Biochemist: The target is a YdhG-like domain-containing protein from Micrococcales: MENRNPDVDLWLENYDNPQRELVAKIRAFILDCDPAVKEAIKWQAPTFMYKGNIASFFPKAKKNVTLMFHQGASIQDEDGLLEGDGEVSRVARFVDGADFEAKKSALRTVILAWIHERS

The starting design is a 63-residue minibinder: SRAREIQEYLLARAPLLSEEDRAELRAMVDTGYRFVGEDYGSDEGFIRYLERAIASQEAARAQ

Predicted structure:
């Protein structure tokens, strides 16, 4: 992937969490949504960006892989992927690989909606 | 609320954060406590994790 950041690769190598493989899968999927998506480690967590922060993982989450969408309240979420009622942020949660597969189309829609608004 | 107490505690001890980082920290505390609080083991565990994350962010900005 041309938009891979080696710092995130290293972070994943040292990530001692039962959800590590699912986190890696979701990371790869998000990067593949558009080559302009970038990633970095921010606040000790993998963070995805396109003209601002899109989402960051909560690394300590063990029951669900959990992404915070920093401005998720502003994203058009047709499929209802995003949870929460905070002023600006939302979360997406994935309990396992099957749940991710069921939700991956909705995730792509949210990522592309963010990008479209900023294009 | 407990999330608000944690926010104020951490922000008082994070003077090098920009206003943007402060807003992001507030969101991280609120969202993290609400949706992943059980996985930190305790409020102390959550606070210690966030203290390390703050230090990382402050170090990056000091460069």
């Amino acid at each position: 992937m041309e938009n891979r950041n080696p710092d995130v690769d290293l972070w994943l190598e040292n990530y001692d969490n039962p959800q590590r493989e699912l986190v890696a899968k979701i990371r790869a999927f998000i990067l593949d949504c558009d080559p302009a998506v970038k990633e970095a480690i921010k606040w000790q967590a993998p963070t995805f960006m396109y003209k601002g922060n899109i989402a960051s993982f909560f690394p300590k989450a063990k029951k669900n892989v959990t992404l915070m969408f920093h401005q998720g309240a502003s994203i058009q979420d047709e499929d209802g992927l995003l949870e929460g009622d905070g002023e600006v942020s939302r979360v997406a949660r994935f309990v396992d690989g099957a749940d991710f597969e069921a939700k991956k189309s909705a995730l792509r829609t949210v990522i592309l909606a963010w990008i479209h608004e900023r294009s | 609320s407990r999330a608000r107490e944690i926010q104020e505690y951490l922000l008082a001890r994070a003077p090098l954060l920009s206003e943007e980082d402060r807003a992001e920290l507030r969101a991280m505390v609120d969202t993290g406590y609400r949706f992943v609080g059980e996985d930190y083991g305790s409020d102390e565990g959550f606070i210690r994790y966030l203290e390390r994350a703050i230090a990382s962010q402050e170090a990056a900005r000091a460069q």

Where do they meet?

Structural biologist: The binder's second helix lies across target strands bearing Phe58, Met68 and Val91, and reaches loops carrying Lys60, Lys62 and Asp85. Its second and third helices gather around the target's Trp43, on another loop. All structures and binding outcomes here are computational estimates, and none has been measured.

Biochemist: What comes of round one, Y49W, S56Y and Q57K?

Structural biologist: Predicted binding is greatly reduced. On helix 3, Trp49 keeps target Pro59 but loses Lys60, Tyr56 leaves target Gln44, and Lys57 lacks glutamine's hydrogen bond to the target's Trp43 backbone. Any of these losses could contribute, and the starting design remains the current lead.

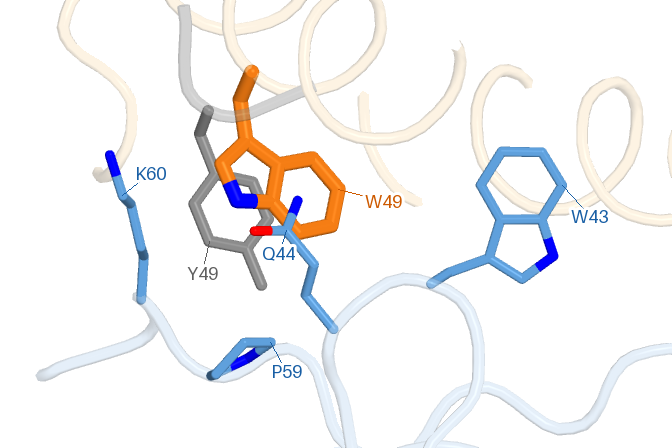
Y49W near target Pro59 and Lys60, with the old side chain gray, the new one orange and target residues blue. These views use one predicted model apiece and draw its polar contacts as dashes; the discussion ignores those that don't recur across predictions.

Biochemist: And A27L in round two?

Structural biologist: The predicted effect is positive, making this the current lead. Alanine on helix 2 only grazes the target, whereas leucine rests against its Met68, His70 and Val88. The larger hydrophobic side chain probably covers surface that a methyl group cannot reach.

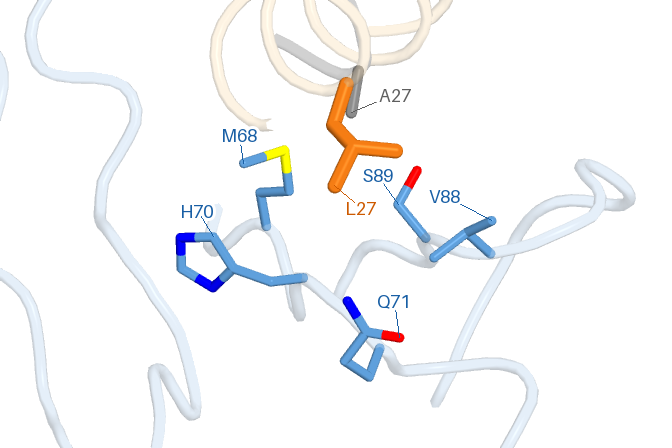
A27L with target Met68, His70, Val88 and Ser89.

Biochemist: How do D21I and G32S fare in round three?

Structural biologist: The calculation strongly disfavors them. Ile21 still meets target Trp43, and Ser32 makes more contact with target Phe58 than glycine does. However, binder Leu17, Glu24 and Ser56 lose packing, so the pair may disturb how the binder sits.

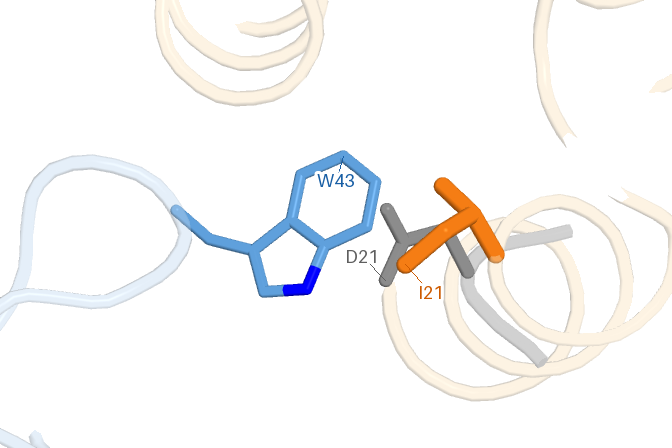
D21I beside target Trp43.

Biochemist: Round four combines T31I, V36D and S56T.

Structural biologist: Predicted binding is sharply reduced. Ile31 adds packing but cannot make threonine's hydrogen bond to target Ser89. Asp36 hydrogen-bonds to target Thr66 while leaving Phe58 and Ala61, a nonpolar patch that probably suits a charge poorly. Thr56 keeps the contact with target Gln44.

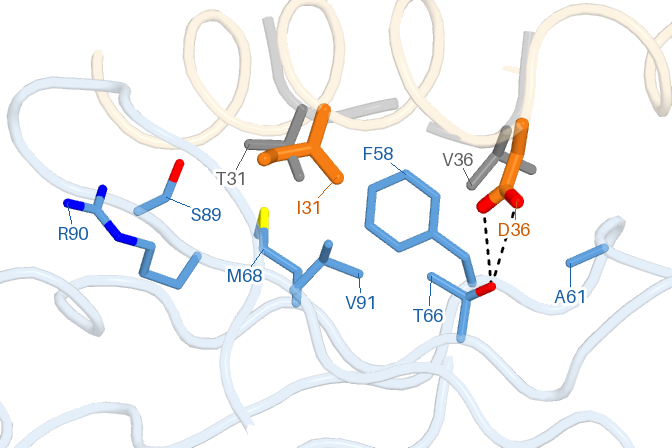
T31I and V36D with target Phe58, Ala61, Thr66 and Ser89.

Biochemist: What about R34L in round five?

Structural biologist: It is computed to be highly unfavorable. Arg34 on helix 2 forms a salt bridge with target Asp85, which leucine cannot supply. That loss is a plausible cause, though the variant cannot be placed reliably on the target.

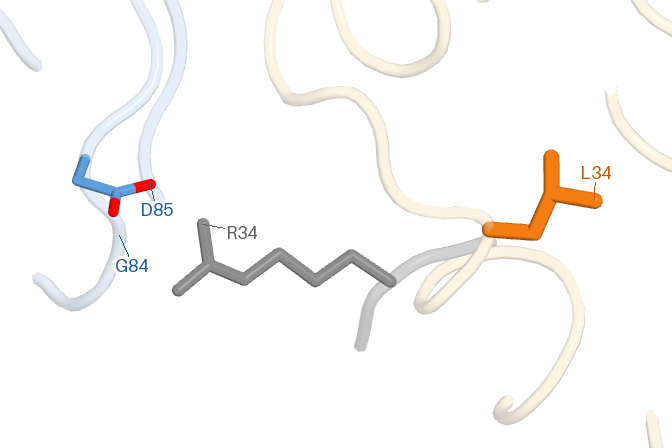
R34L, overlaid on the earlier design's pose, near target Gly84 and Asp85.

Biochemist: Round six pairs D21E with G32E.

Structural biologist: Predicted binding is improved, and both swaps join the current lead. Glu21 touches target Trp43 as aspartate does, while Glu32 lies against target Phe58, which glycine hardly reaches. Glutamate's methylene groups may suit these aromatic rings, although the two effects cannot be separated. The gain comes despite binder Glu24 losing target His70.

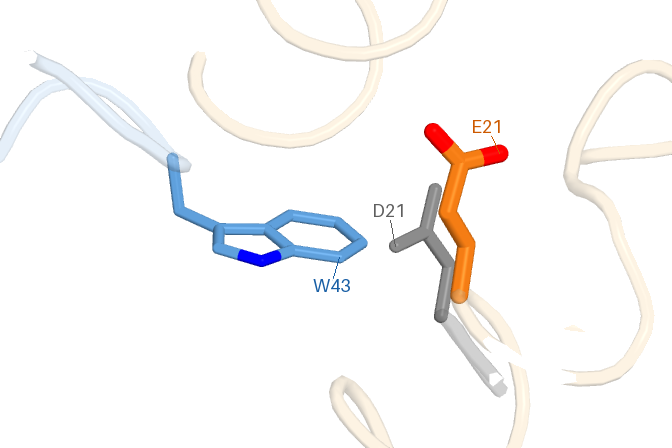
D21E next to target Trp43.

Biochemist: What does M28I do in round seven?

Structural biologist: Predicted binding is essentially unchanged, so methionine stays. Either hydrophobic side chain on helix 2 contacts target Trp43, apparently about equally well.

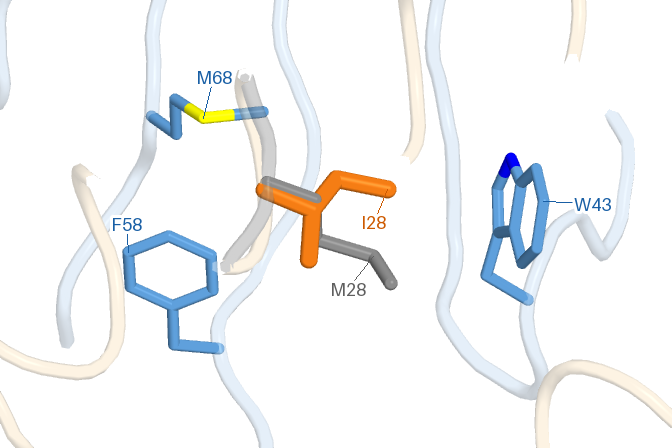
M28I with target Trp43, Phe58 and Met68.

Biochemist: And round eight, I54V?

Structural biologist: The predicted effect is neutral, and the swap is left out. This helix 3 position only brushes target Trp43 with either residue, so removing a carbon probably costs little.

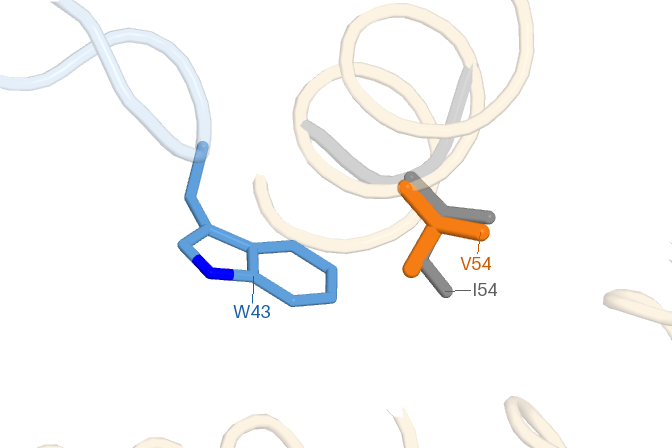
I54V near target Trp43.

Biochemist: Round nine reverses a charge with R52E.

Structural biologist: The calculation shows no real preference, and the current lead stands. Arg52 on helix 3 sits near the like charge of target Lys60, while Glu52 skims target Gln44. Removing that possible repulsion brings no evident benefit.

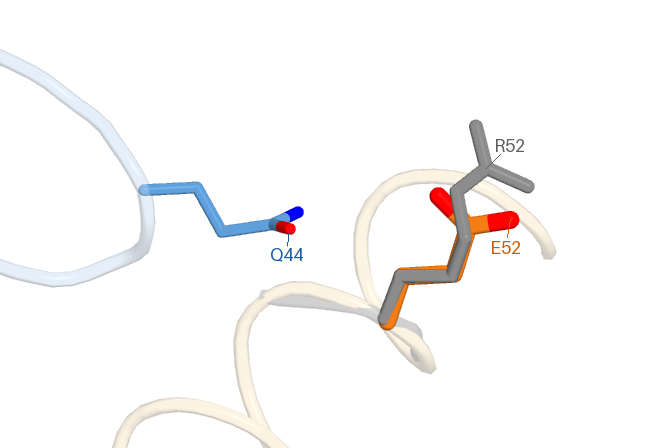
R52E near target Gln44.

Biochemist: How does F46M fare in round ten?

Structural biologist: Predicted binding is about the same, so phenylalanine remains. Neither side chain at this helix 3 position holds a lasting target contact, and the gains and losses along helix 2 may offset each other.

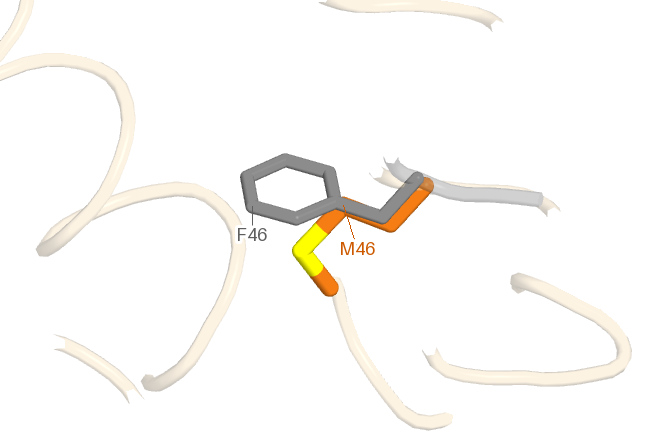
F46M, with no target residue close enough to draw.

Biochemist: Round eleven brings F35L, V36S and A53M.

Structural biologist: The predicted effect is strongly negative. Leu35 retains target Val91 but loses Gly84, and Ser36 gives up target Phe58 and Ala61. Met53 reaches target Gln44 as well as Trp43, but that apparently cannot make up for the thinner packing along helix 2.

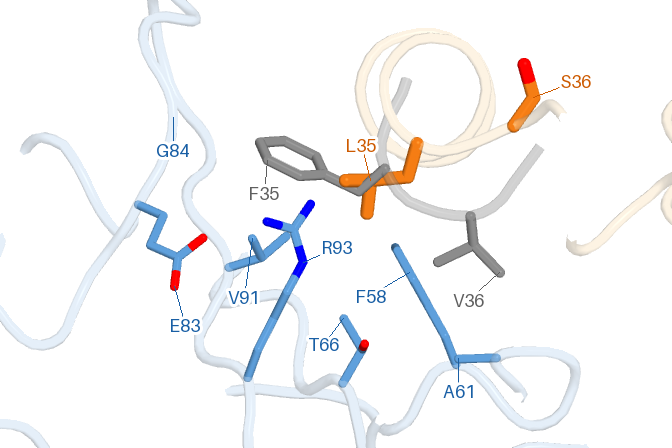
F35L and V36S with target Phe58, Ala61, Gly84 and Val91.

Biochemist: What of R34K and V36Q in round twelve?

Structural biologist: They are disfavored by the calculation. Lys34 preserves the salt bridge to target Asp85. Gln36 keeps target Phe58 but trades Ala61 for a hydrogen bond to Thr66, and binder Asp39 loses packing against target Lys62. A polar amide may fit less well than valine, though lysine could also contribute.

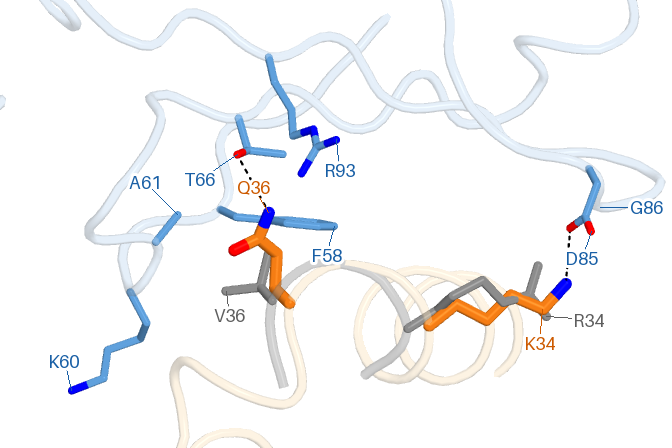
V36Q and R34K with target Phe58, Ala61, Thr66 and Asp85.

Biochemist: Round thirteen has E32M, S56Y and Q57D.

Structural biologist: Predicted binding is much reduced. Met32, Tyr56 and Asp57 retain the contacts with target Phe58, Gln44 and Trp43, respectively, including the backbone hydrogen bond. The contacts do not explain this result.

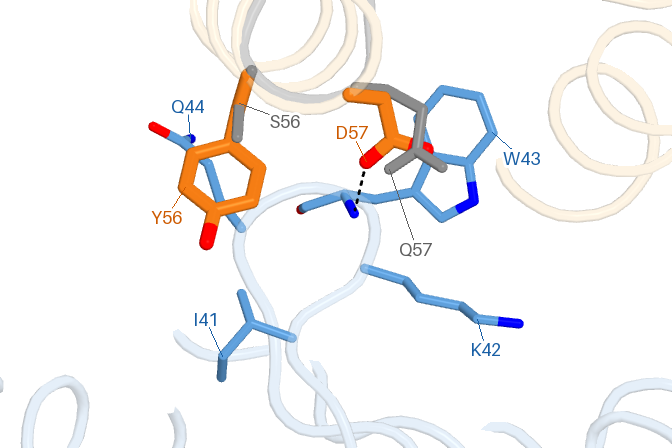
Q57D and S56Y with target Lys42, Trp43 and Gln44.

Biochemist: And M28R, E32R and V36A in round fourteen?

Structural biologist: The combination is computed to be unfavorable. Arg28 keeps target Trp43 and adds the target's Met68 and a hydrogen bond to its Ser56. But Arg32 largely withdraws from target Phe58, Ala36 loses that ring and target Ala61, and binder Glu24 loses hydrogen bonds to target Trp43 and Asn53. The losses seem to outweigh the additions.

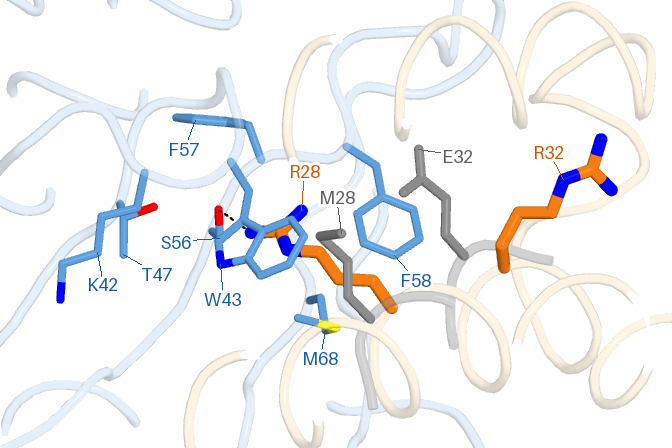
M28R and E32R with target Trp43, Ser56, Phe58 and Met68.

Biochemist: What happens with L25R, D39N and Y40T in round fifteen?

Structural biologist: The calculation heavily disfavors them. Arg25 stays against target Trp43. Asn39 keeps the hydrogen bond to the target's Lys62 backbone but loses packing there, and Thr40 no longer reaches target Lys60. Tyrosine's broad ring may suit that lysine's long carbon chain, but no single swap can be blamed.

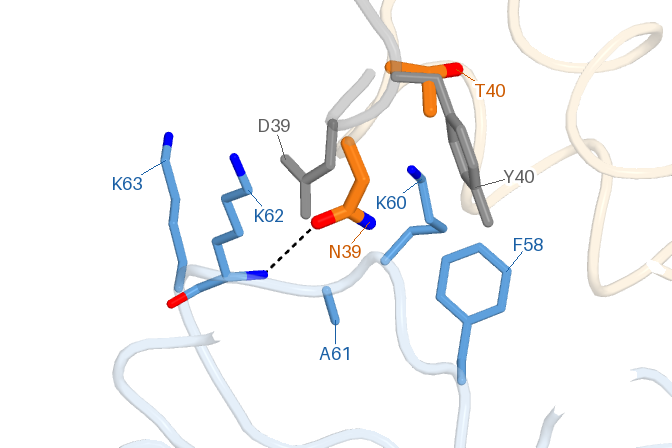
D39N and Y40T with target Lys60, Ala61 and Lys62.

Biochemist: Round sixteen is Q57A.

Structural biologist: The predicted effect is large and negative. Gln57 on helix 3 both lies against target Trp43 and hydrogen-bonds to its backbone. Alanine loses the bond and most of the contact. Because this swap comes alone, it suggests that glutamine is an important anchor.

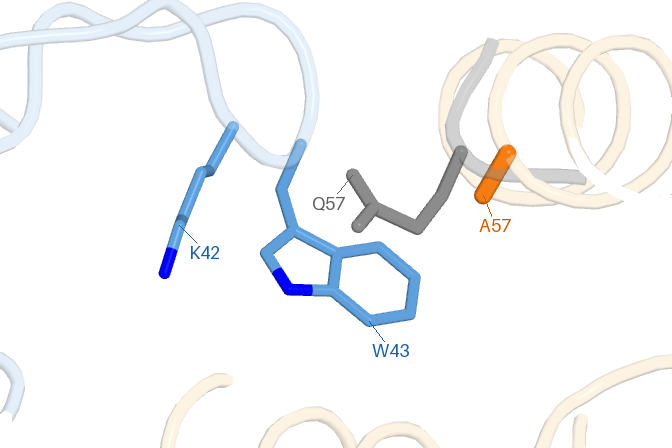
Q57A beside target Lys42 and Trp43.

Biochemist: What about E32D in round seventeen?

Structural biologist: Predicted binding is reduced. Both acids touch target Phe58, so the contacts offer no clear explanation. Perhaps the shorter aspartate presents less nonpolar surface to the ring.

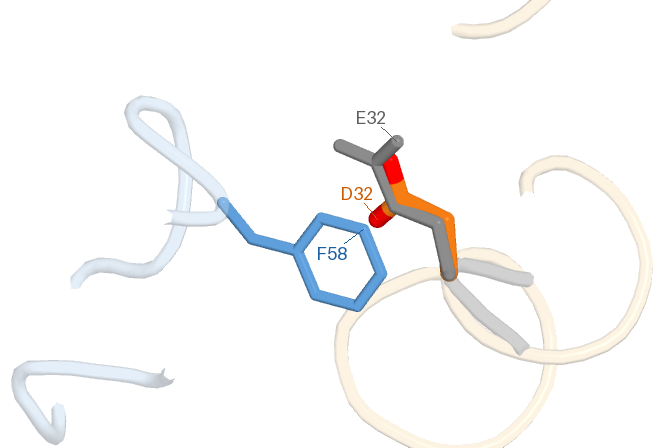
E32D beside target Phe58.

Biochemist: Round eighteen combines M28I, V36I and G45A.

Structural biologist: The calculation favors them, and all three enter the current lead. Ile28 maintains the contact with target Trp43. Ile36 keeps target Phe58 and Ala61 and adds Lys60, plausibly through its extra carbon. Ala45, like glycine, has no stable target contact but may steady helix 3. Since M28I alone is neutral, the other swaps are likelier contributors, though neither is isolated.

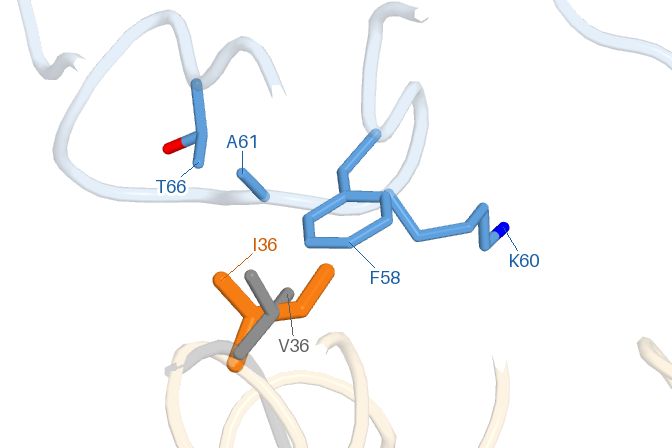
V36I with target Phe58, Lys60, Ala61 and Thr66.

Biochemist: How do I28E, F35M and I54V fare in round nineteen?

Structural biologist: Predicted binding is roughly unchanged, and none is kept. Glu28 has only glancing contact with target Trp43, as does Val54. Met35 loses target Gly84 but retains Val91, and its backbone hydrogen-bonds to target Arg93. Binder Glu24 also gains a salt bridge to target Lys42, so new polar contacts may balance the lost packing.

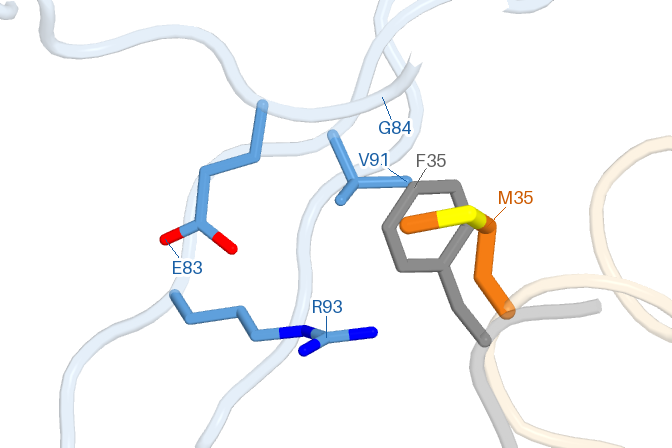
F35M with target Gly84, Val91 and Arg93.

Biochemist: Which design comes out best overall?

Structural biologist: The one from round eighteen, carrying D21E, A27L, M28I, G32E, V36I and G45A. Its predicted binding is greatly improved over the start, and its interface is modelled with confidence.

Its sequence is: SRAREIQEYLLARAPLLSEEERAELRLIVDTEYRFIGEDYGSDEAFIRYLERAIASQEAARAQ

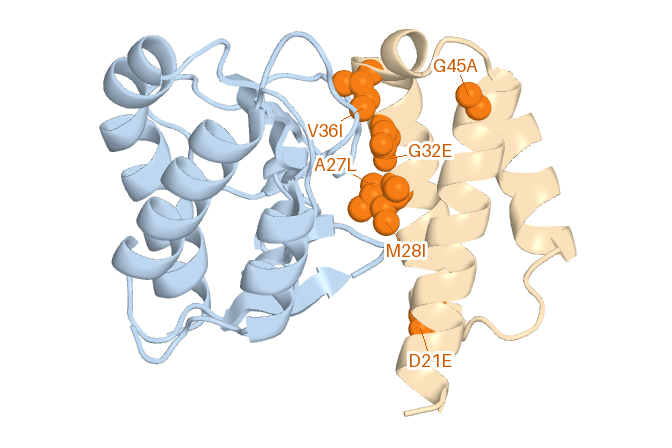
The final complex, with the target pale blue, the binder pale orange and side chains that differ from the start as orange spheres.

Biochemist: So what does this target want from a binder?

Structural biologist: The predictions favor hydrophobic coverage from helix 2, with leucine at binder position 27, beside target His70 and Val88, and a branched nonpolar residue at 36, isoleucine in the best design, against target Phe58 and Ala61. At binder position 32 they prefer glutamate to aspartate. They also favor two polar anchors, Arg34 paired with target Asp85 and Gln57 bonded to the target's Trp43 backbone. The case for keeping binder Thr31, Asp39 and Tyr40 is weaker, resting on combined swaps.

Binder positions 28, 46, 52 and 54 tolerate some change. The predictions argue against replacing either anchor with a nonpolar side chain, and against small, polar or charged residues at binder position 36, which appear only in disfavored combinations.